Reading mutations in a nanobody designed against ribonuclease P protein

The target is the ribonuclease P protein component from Corynebacterium: MLPSKHRLRSSAAFGLTVKRGRKKGSKSVVVYVYEPHTPPLITTGGPRVGLVVSKGVGNSVVRHNVARTIRAAMRNVLEDPAGVELKETHNIVIRALPHSAQASTREVEKDVRSCLRRILQR

The starting binder is a nanobody, numbered sequentially rather than by an antibody scheme: EVQLVESGGGLVQTGDSLRLSCAASGSGASLRHAAWFRQAPGKQRELVARVNHYDDTEYADFAKVRFTISRDTAKQTVYLQMSSLRPEDTAVYYCAVRRFMRRYWGQGTQVTVSS

In silico complex, binder last:
Amino acid sequence: MLPSKHRLRSSAAFGLTVKRGRKKGSKSVVVYVYEPHTPPLITTGGPRVGLVVSKGVGNSVVRHNVARTIRAAMRNVLEDPAGVELKETHNIVIRALPHSAQASTREVEKDVRSCLRRILQR
Amino acid sequence: EVQLVESGGGLVQTGDSLRLSCAASGSGASLRHAAWFRQAPGKQRELVARVNHYDDTEYADFAKVRFTISRDTAKQTVYLQMSSLRPEDTAVYYCAVRRFMRRYWGQGTQVTVSS
């Protein structure tokens, strides 16, 4: 599980990130990144990350495993951003696609890195 | 707070081997993403080798054949095995680990390779 400082907690922040964020898709996930105009007072926790795993991905057991896999992949990205310009002010939403039910952590990590790189390149 | 202590440096001759060690300690210390860097006088610090939590490794071109990074999670230690040392390998060698968006450095250990 991600530390609490890296968790996107507000439904409003989720909505803004999906509605106004830049997005890129891959085989296993869609990634949204939004930098709020007024960032939170606590900025030292790194980016905040939220997940969307809908019923279209599978039953509750499958969705739990997918959520666990995506969190593990994002933890690895946060531990080594290598070529991805993450900021502590970023809000990130990761939406699971149906293929994520069959994807390993390594596959999801590759997809997340690819999406982030394309979002954050100018 | 993560603490890193390098050891194993010293003066050696061209062709010698040397193993550097980096002991990690402190609250939240993690070797999941560990690396060795080096810095010769007047030069920028450069990557030597790194390892991720999948045990995938990456080496600088000068290190690919002669150096091996490894870790021992039980001992919380990262190693750099250096062989066929050359005078151009003379530098301060630094251990680094990442924890989320932060990178932590050791104080460095000097390696000097004489002709």

All structures and outcomes here are computed predictions, and none has been measured in the laboratory.

Trial 1 combines the binder mutations Arg32→Tyr in CDR1 and Phe100→Ser in CDR3, and the variant is predicted to bind far more weakly. In the starting design, Arg32 forms a salt bridge with target Glu79 and a hydrogen bond with Asn76, while Phe100 rests against target Pro3, His6, Arg75 and Leu78. The variant cannot be placed reliably. Losing either the charge or the ring could be responsible, and the starting design remains the parent, the best design so far.

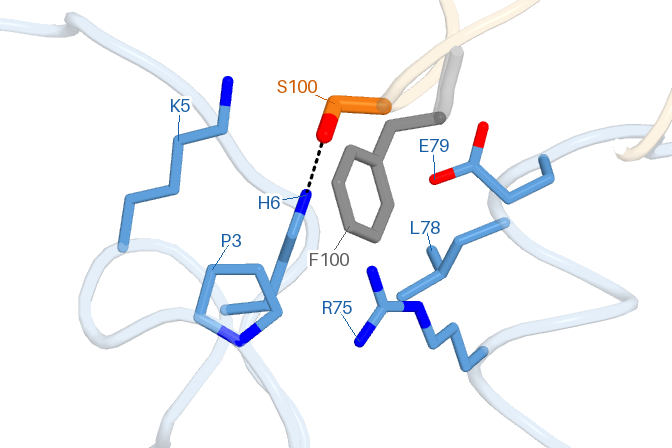
Phe100→Ser near target Pro3, His6, Arg75 and Leu78, with the old side chain gray, the new one orange and target residues blue. Dashes in these pictures mark polar contacts in a single prediction; some don't hold up in repeat predictions, and the text doesn't count them.

Trial 2 makes Tyr54→Trp in CDR2 and Met101→Thr in CDR3, and the modelled interface improves. Tyr54 hydrogen-bonds to target Asn76, Glu109 and the Arg106 backbone. Tryptophan keeps only the Glu109 bond but covers more of that helix, lying against Thr105 as well as Arg106 and Glu109. Thr101 stays against target Leu78 and reaches His6, giving up methionine's contacts with Pro47 and Leu86 and its backbone bond to Leu78. Among other shifts, binder Asn52 gains a hydrogen bond to target Asp80. Neither mutation can be credited alone, and both enter the parent.

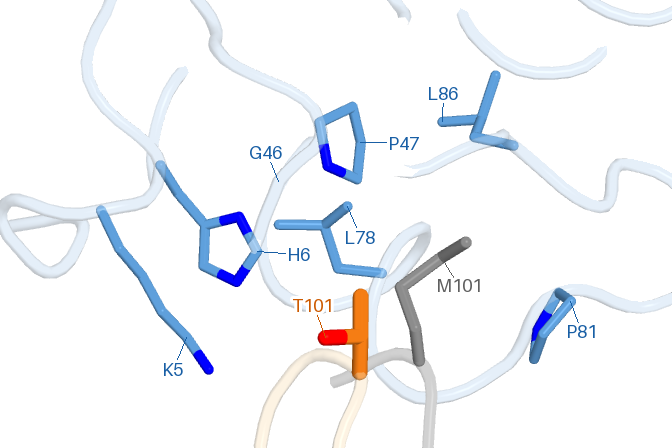
Met101→Thr among target His6, Pro47, Leu78 and Leu86.

In trial 3, Arg32→Asp is predicted to destabilize the complex severely. No dependable pose emerges, but charge offers a likely reason: an acid now replaces the partner of target Glu79. Arginine does lie against the similarly charged target Arg75, yet its bonds to Glu79 and Asn76 appear to outweigh that cost. Arg32 stays.

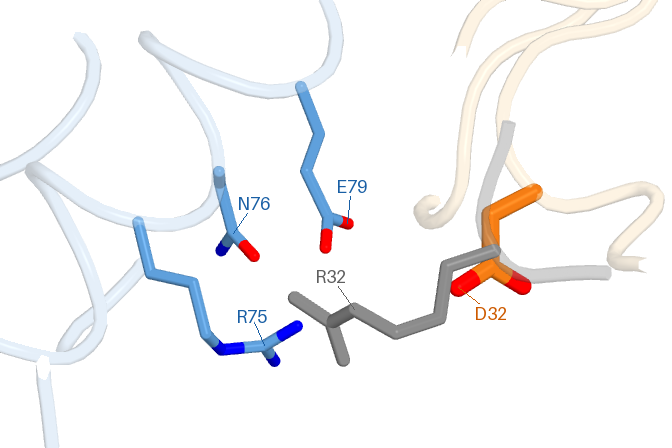
Arg32→Asp beside target Arg75, Asn76 and Glu79.

Trial 4 introduces His33→Met in CDR1, and this design is predicted to bind more tightly. Both side chains lie against target Glu79 and Asp80, so the contacts do not explain the gain. A flexible methionine may simply fit that surface better than a rigid ring. Met33 is carried forward.

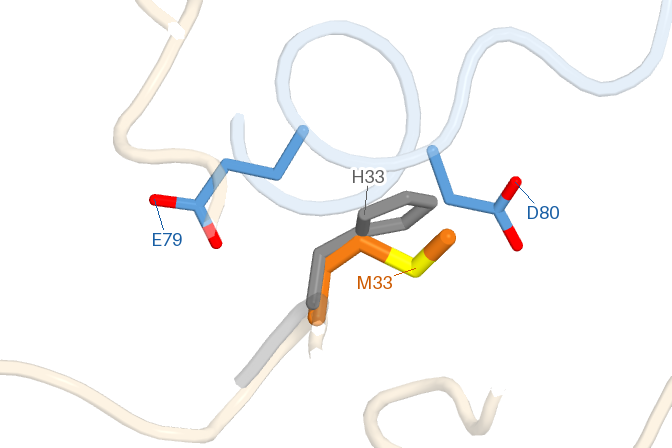
His33→Met beside target Glu79 and Asp80.

Trial 5 pairs Met33→His with Trp54→Tyr and is inferior to the parent by the score. Position 33 keeps its neighbours, while Tyr54 regains a hydrogen bond to target Asn76 and loses contact with Thr105. Binder Asn52 also stops packing against target Asp80. Undoing trial 4 could account for the decline by itself, so this does not establish that tryptophan beats tyrosine. The parent is unchanged.

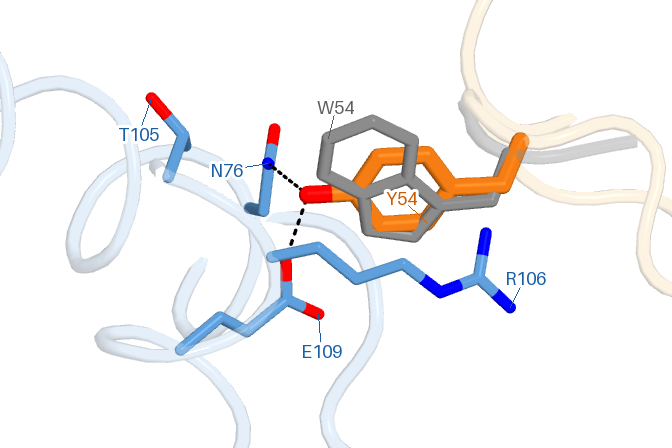
Trp54→Tyr with target Asn76, Thr105, Arg106 and Glu109.

With Trp54→Thr and the CDR3 mutation Arg98→Tyr in trial 6, the modelled interface deteriorates sharply. In the parent, Arg98 hydrogen-bonds to the backbone of target Leu78 and Glu79 and lies against Pro81. Tyrosine is unlikely to reproduce those bonds, and threonine offers the target helix much less surface than tryptophan. Both explanations are inferences, since the variant's position is uncertain. Neither mutation is kept.

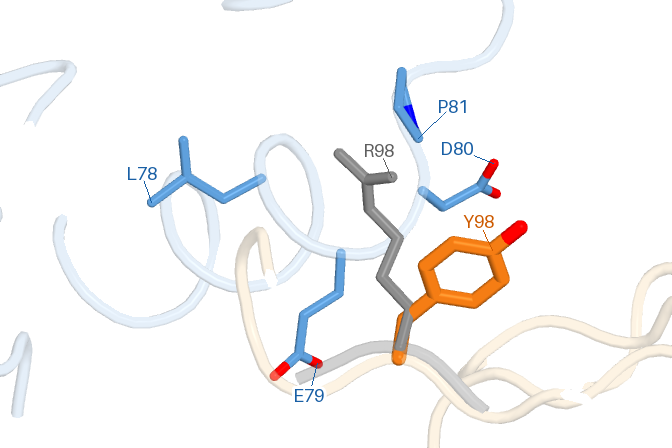
Arg98→Tyr, laid onto the parent's pose, near target Leu78, Glu79, Asp80 and Pro81.

Trial 7 tests Arg32→Ser with His53→Tyr in CDR2, a pair predicted to be harmful. Ser32 still hydrogen-bonds to target Glu79, but the salt bridge, the Asn76 bond and the packing against Arg75 disappear. Tyr53 touches target Asn76 as histidine does. The contacts point toward position 32, although the trial does not isolate it, and both mutations are dropped.

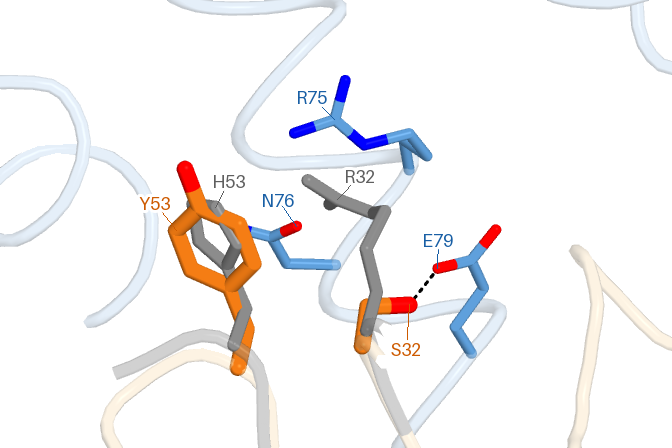
Arg32→Ser and His53→Tyr with target Arg75, Asn76 and Glu79.

Trial 8 brings His53→Gln and Trp54→Glu, and much weaker binding is predicted. The parent's rings lie against target Asn76 and the helix bearing Glu109, respectively, whereas the variant has no trustworthy pose. Glutamate at 54 could in principle pair with target Arg106, but it plausibly loses packing and is repelled by Glu109. The parent stands.

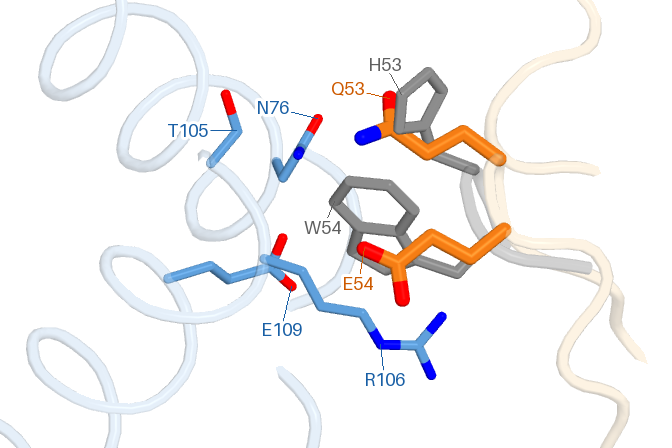
Trp54→Glu and His53→Gln, laid onto the parent's pose, near target Asn76, Thr105, Arg106 and Glu109.

In trial 9, Arg32→Lys and Phe100→Pro are predicted to destabilize the complex greatly. In this parent, Phe100 contacts target Leu2, Pro3, His6 and Arg75, and its backbone hydrogen-bonds to Glu79. Proline lacks both the aromatic ring and a backbone NH, and may reshape the loop. Lysine preserves the charge at 32 but not arginine's flat, branched array of hydrogen-bond donors. The variant cannot be positioned with confidence, either change could matter, and neither is retained.

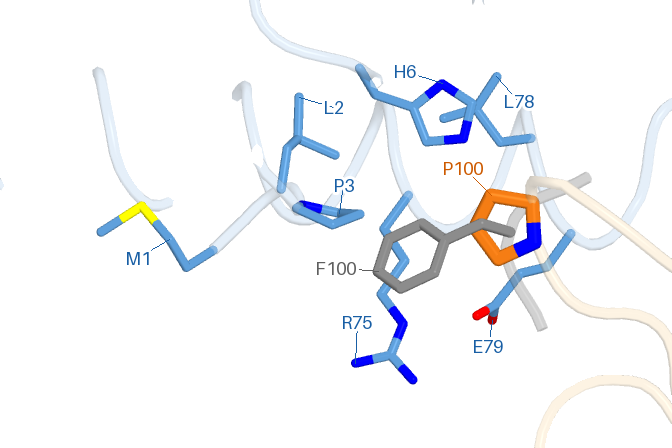
Phe100→Pro, laid onto the parent's pose, near target Leu2, Pro3, His6, Arg75 and Glu79.

Trial 10 makes Ser30→Thr in CDR1, which is predicted to be harmless but brings no clear gain. Either residue only grazes target Arg75, so the extra methyl group probably has little to act on. The parent keeps serine.

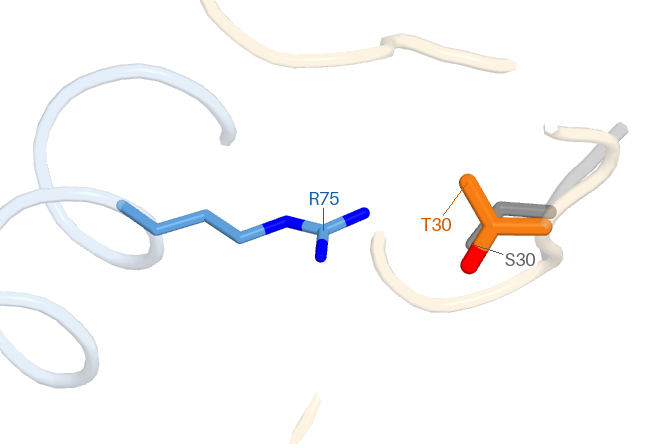
Ser30→Thr near target Arg75.

Arg99→Gln, the CDR3 mutation of trial 11, leaves predicted binding about the same. It removes a positive charge near target Arg75, and the glutamine makes only marginal contact with Glu79. That apparent repulsion seems to cost little, and Arg99 remains.

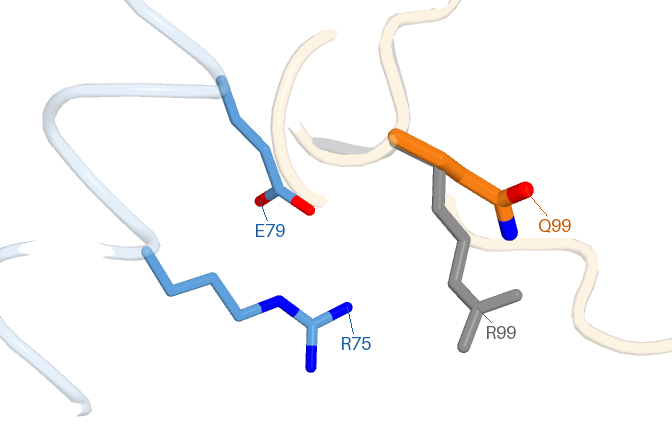
Arg99→Gln near target Arg75 and Glu79.

Trial 12 tests Asp56→Ala in CDR2, and the result is about level with the parent by the score. Aspartate forms a salt bridge with target Arg106, while alanine has no lasting contact. A salt bridge can return little more than it costs to strip water from its charges, which may be the case here. The parent retains Asp56.

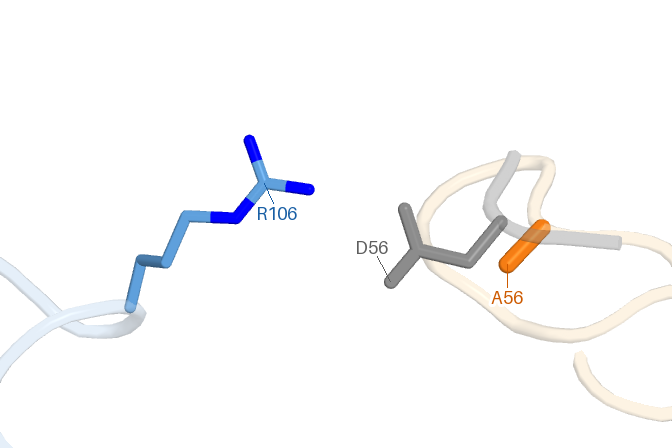
Asp56→Ala near target Arg106.

In trial 13, Phe100→Tyr is predicted to be helpful. The ring still sits against target Pro3, His6 and Arg75, and the backbone still bonds to Glu79, although the Leu2 contact and a backbone-to-backbone bond with Glu79 drop out of this model. A more polar ring may suit this partly polar site, but no hydrogen bond from the new hydroxyl appears to explain the gain. Tyr100 joins the parent.

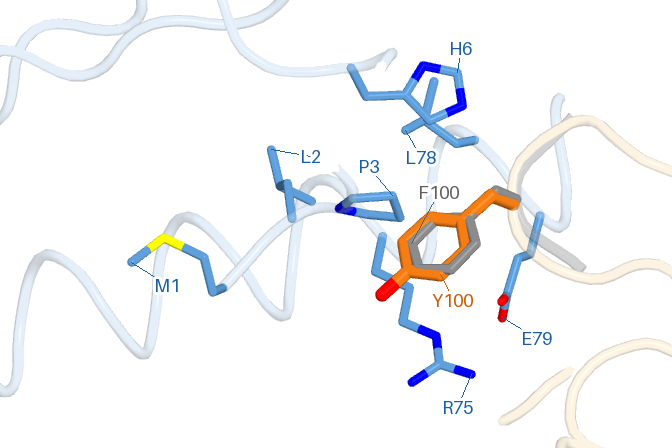
Phe100→Tyr among target Leu2, Pro3, His6, Arg75 and Glu79.

Trial 14 combines Arg32→Ser with Tyr100→Phe and is far inferior by the score. Ser32 again keeps only a hydrogen bond to target Glu79. Phe100 adds contacts with target Leu2 and Leu78, while binder Arg98 loses a salt bridge to target Glu85. Reversing trial 13 should cost something, but the size of the drop suggests that losing Arg32 contributes too, consistent with trial 7. Both mutations are discarded.

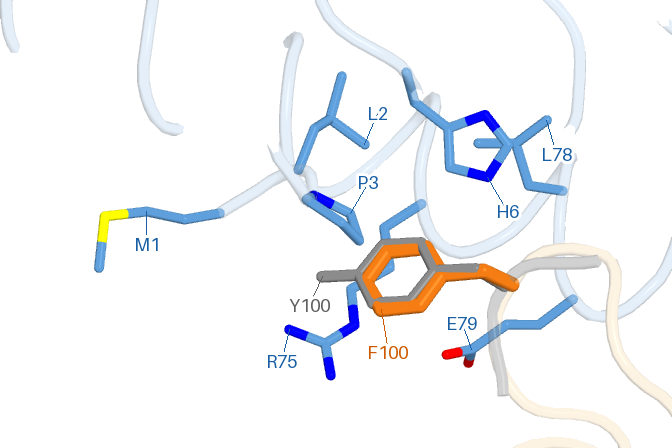
Tyr100→Phe among target Leu2, Pro3, His6, Arg75, Leu78 and Glu79.

Trial 15 makes two CDR2 mutations, His53→Val and Glu58→Ser, which together are predicted to stabilize the complex. Position 53 only brushes target Asn76 before and after, and position 58 has no persistent target contact in either form. The contacts therefore leave the gain unexplained, though an indirect effect on loop shape or overall charge is possible. Both pass into the parent.

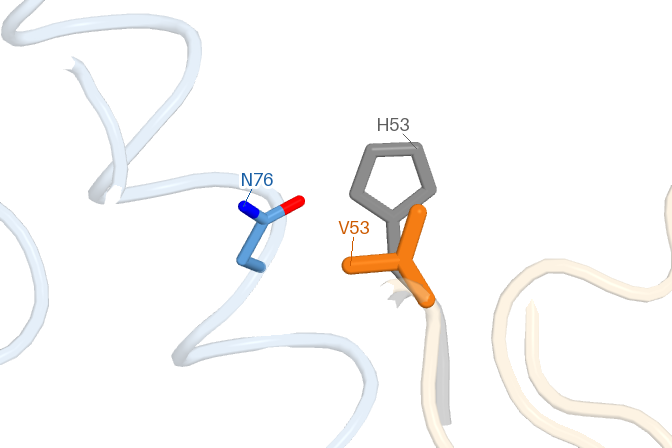
His53→Val near target Asn76.

With Arg99→Trp and Tyr100→Ser in trial 16, the modelled interface deteriorates greatly. Trp99 takes over the site Tyr100 held, touching target Pro3, His6 and Arg75 as well as Leu78 and Glu79, and hydrogen-bonding to His6. Ser100 bonds instead to the backbones of target Gly46 and Leu78, and binder Thr101 loses its contacts with target His6 and Leu78. The loop seems to slip along the target, suggesting that a ring supplied from the neighbouring position is a poor substitute. The parent is kept.

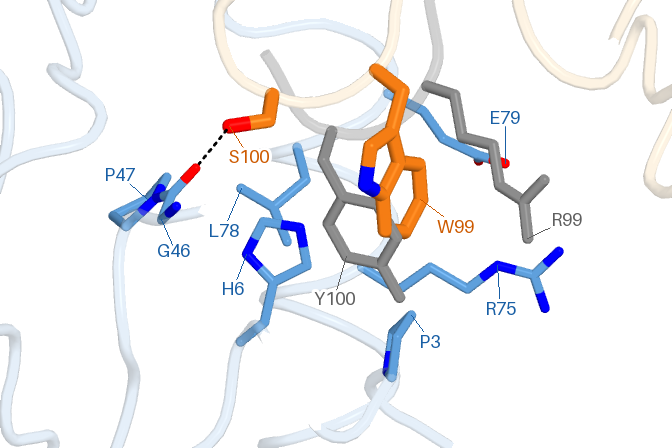
Tyr100→Ser and Arg99→Trp, with the parent laid onto the new pose, near target Pro3, His6, Gly46, Arg75 and Leu78.

The best design overall comes from trial 15 and carries His33→Met, His53→Val, Tyr54→Trp, Glu58→Ser, Phe100→Tyr and Met101→Thr. Its interface is modelled with confidence, and it is predicted to bind far more tightly than the starting design.

Its sequence is: EVQLVESGGGLVQTGDSLRLSCAASGSGASLRMAAWFRQAPGKQRELVARVNVWDDTSYADFAKVRFTISRDTAKQTVYLQMSSLRPEDTAVYYCAVRRYTRRYWGQGTQVTVSS

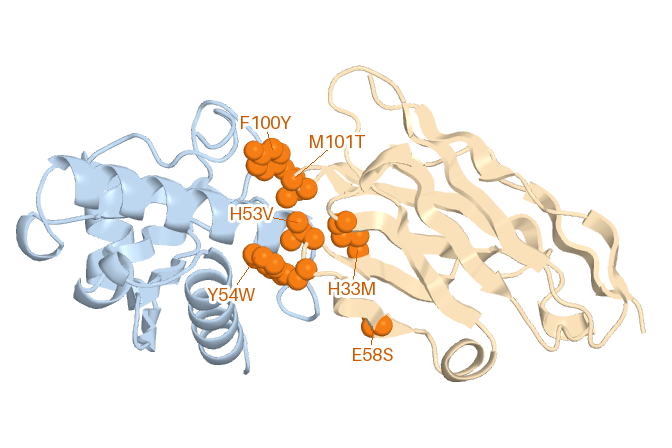
The whole final complex, with the target pale blue, the binder pale orange and side chains that differ from the start as orange spheres.

For this target, the predictions favor a binder that surrounds the stretch from Arg75 to Pro81. They favor arginine at binder position 32, bonded to target Glu79 and Asn76, and methionine over histidine at 33. At 100 they favor an aromatic ring, tyrosine ahead of phenylalanine, set against target Pro3, His6 and Arg75 with its backbone free to bond to Glu79.

The favored design also places a large aromatic at 54 against target Thr105, Arg106 and Glu109, and an arginine at 98 that reaches the target's Leu78 backbone and Glu85. Evidence for these, as for binder Val53, Ser58 and Thr101, comes only from paired mutations. Binder Arg50 and Asn52 engage target Asp80 but are untested, while positions 30, 56 and 99 tolerate the single mutations tried. The predictions argue against an acid at 32, and against combinations that replace Arg32 or strip the ring from position 54 or 100.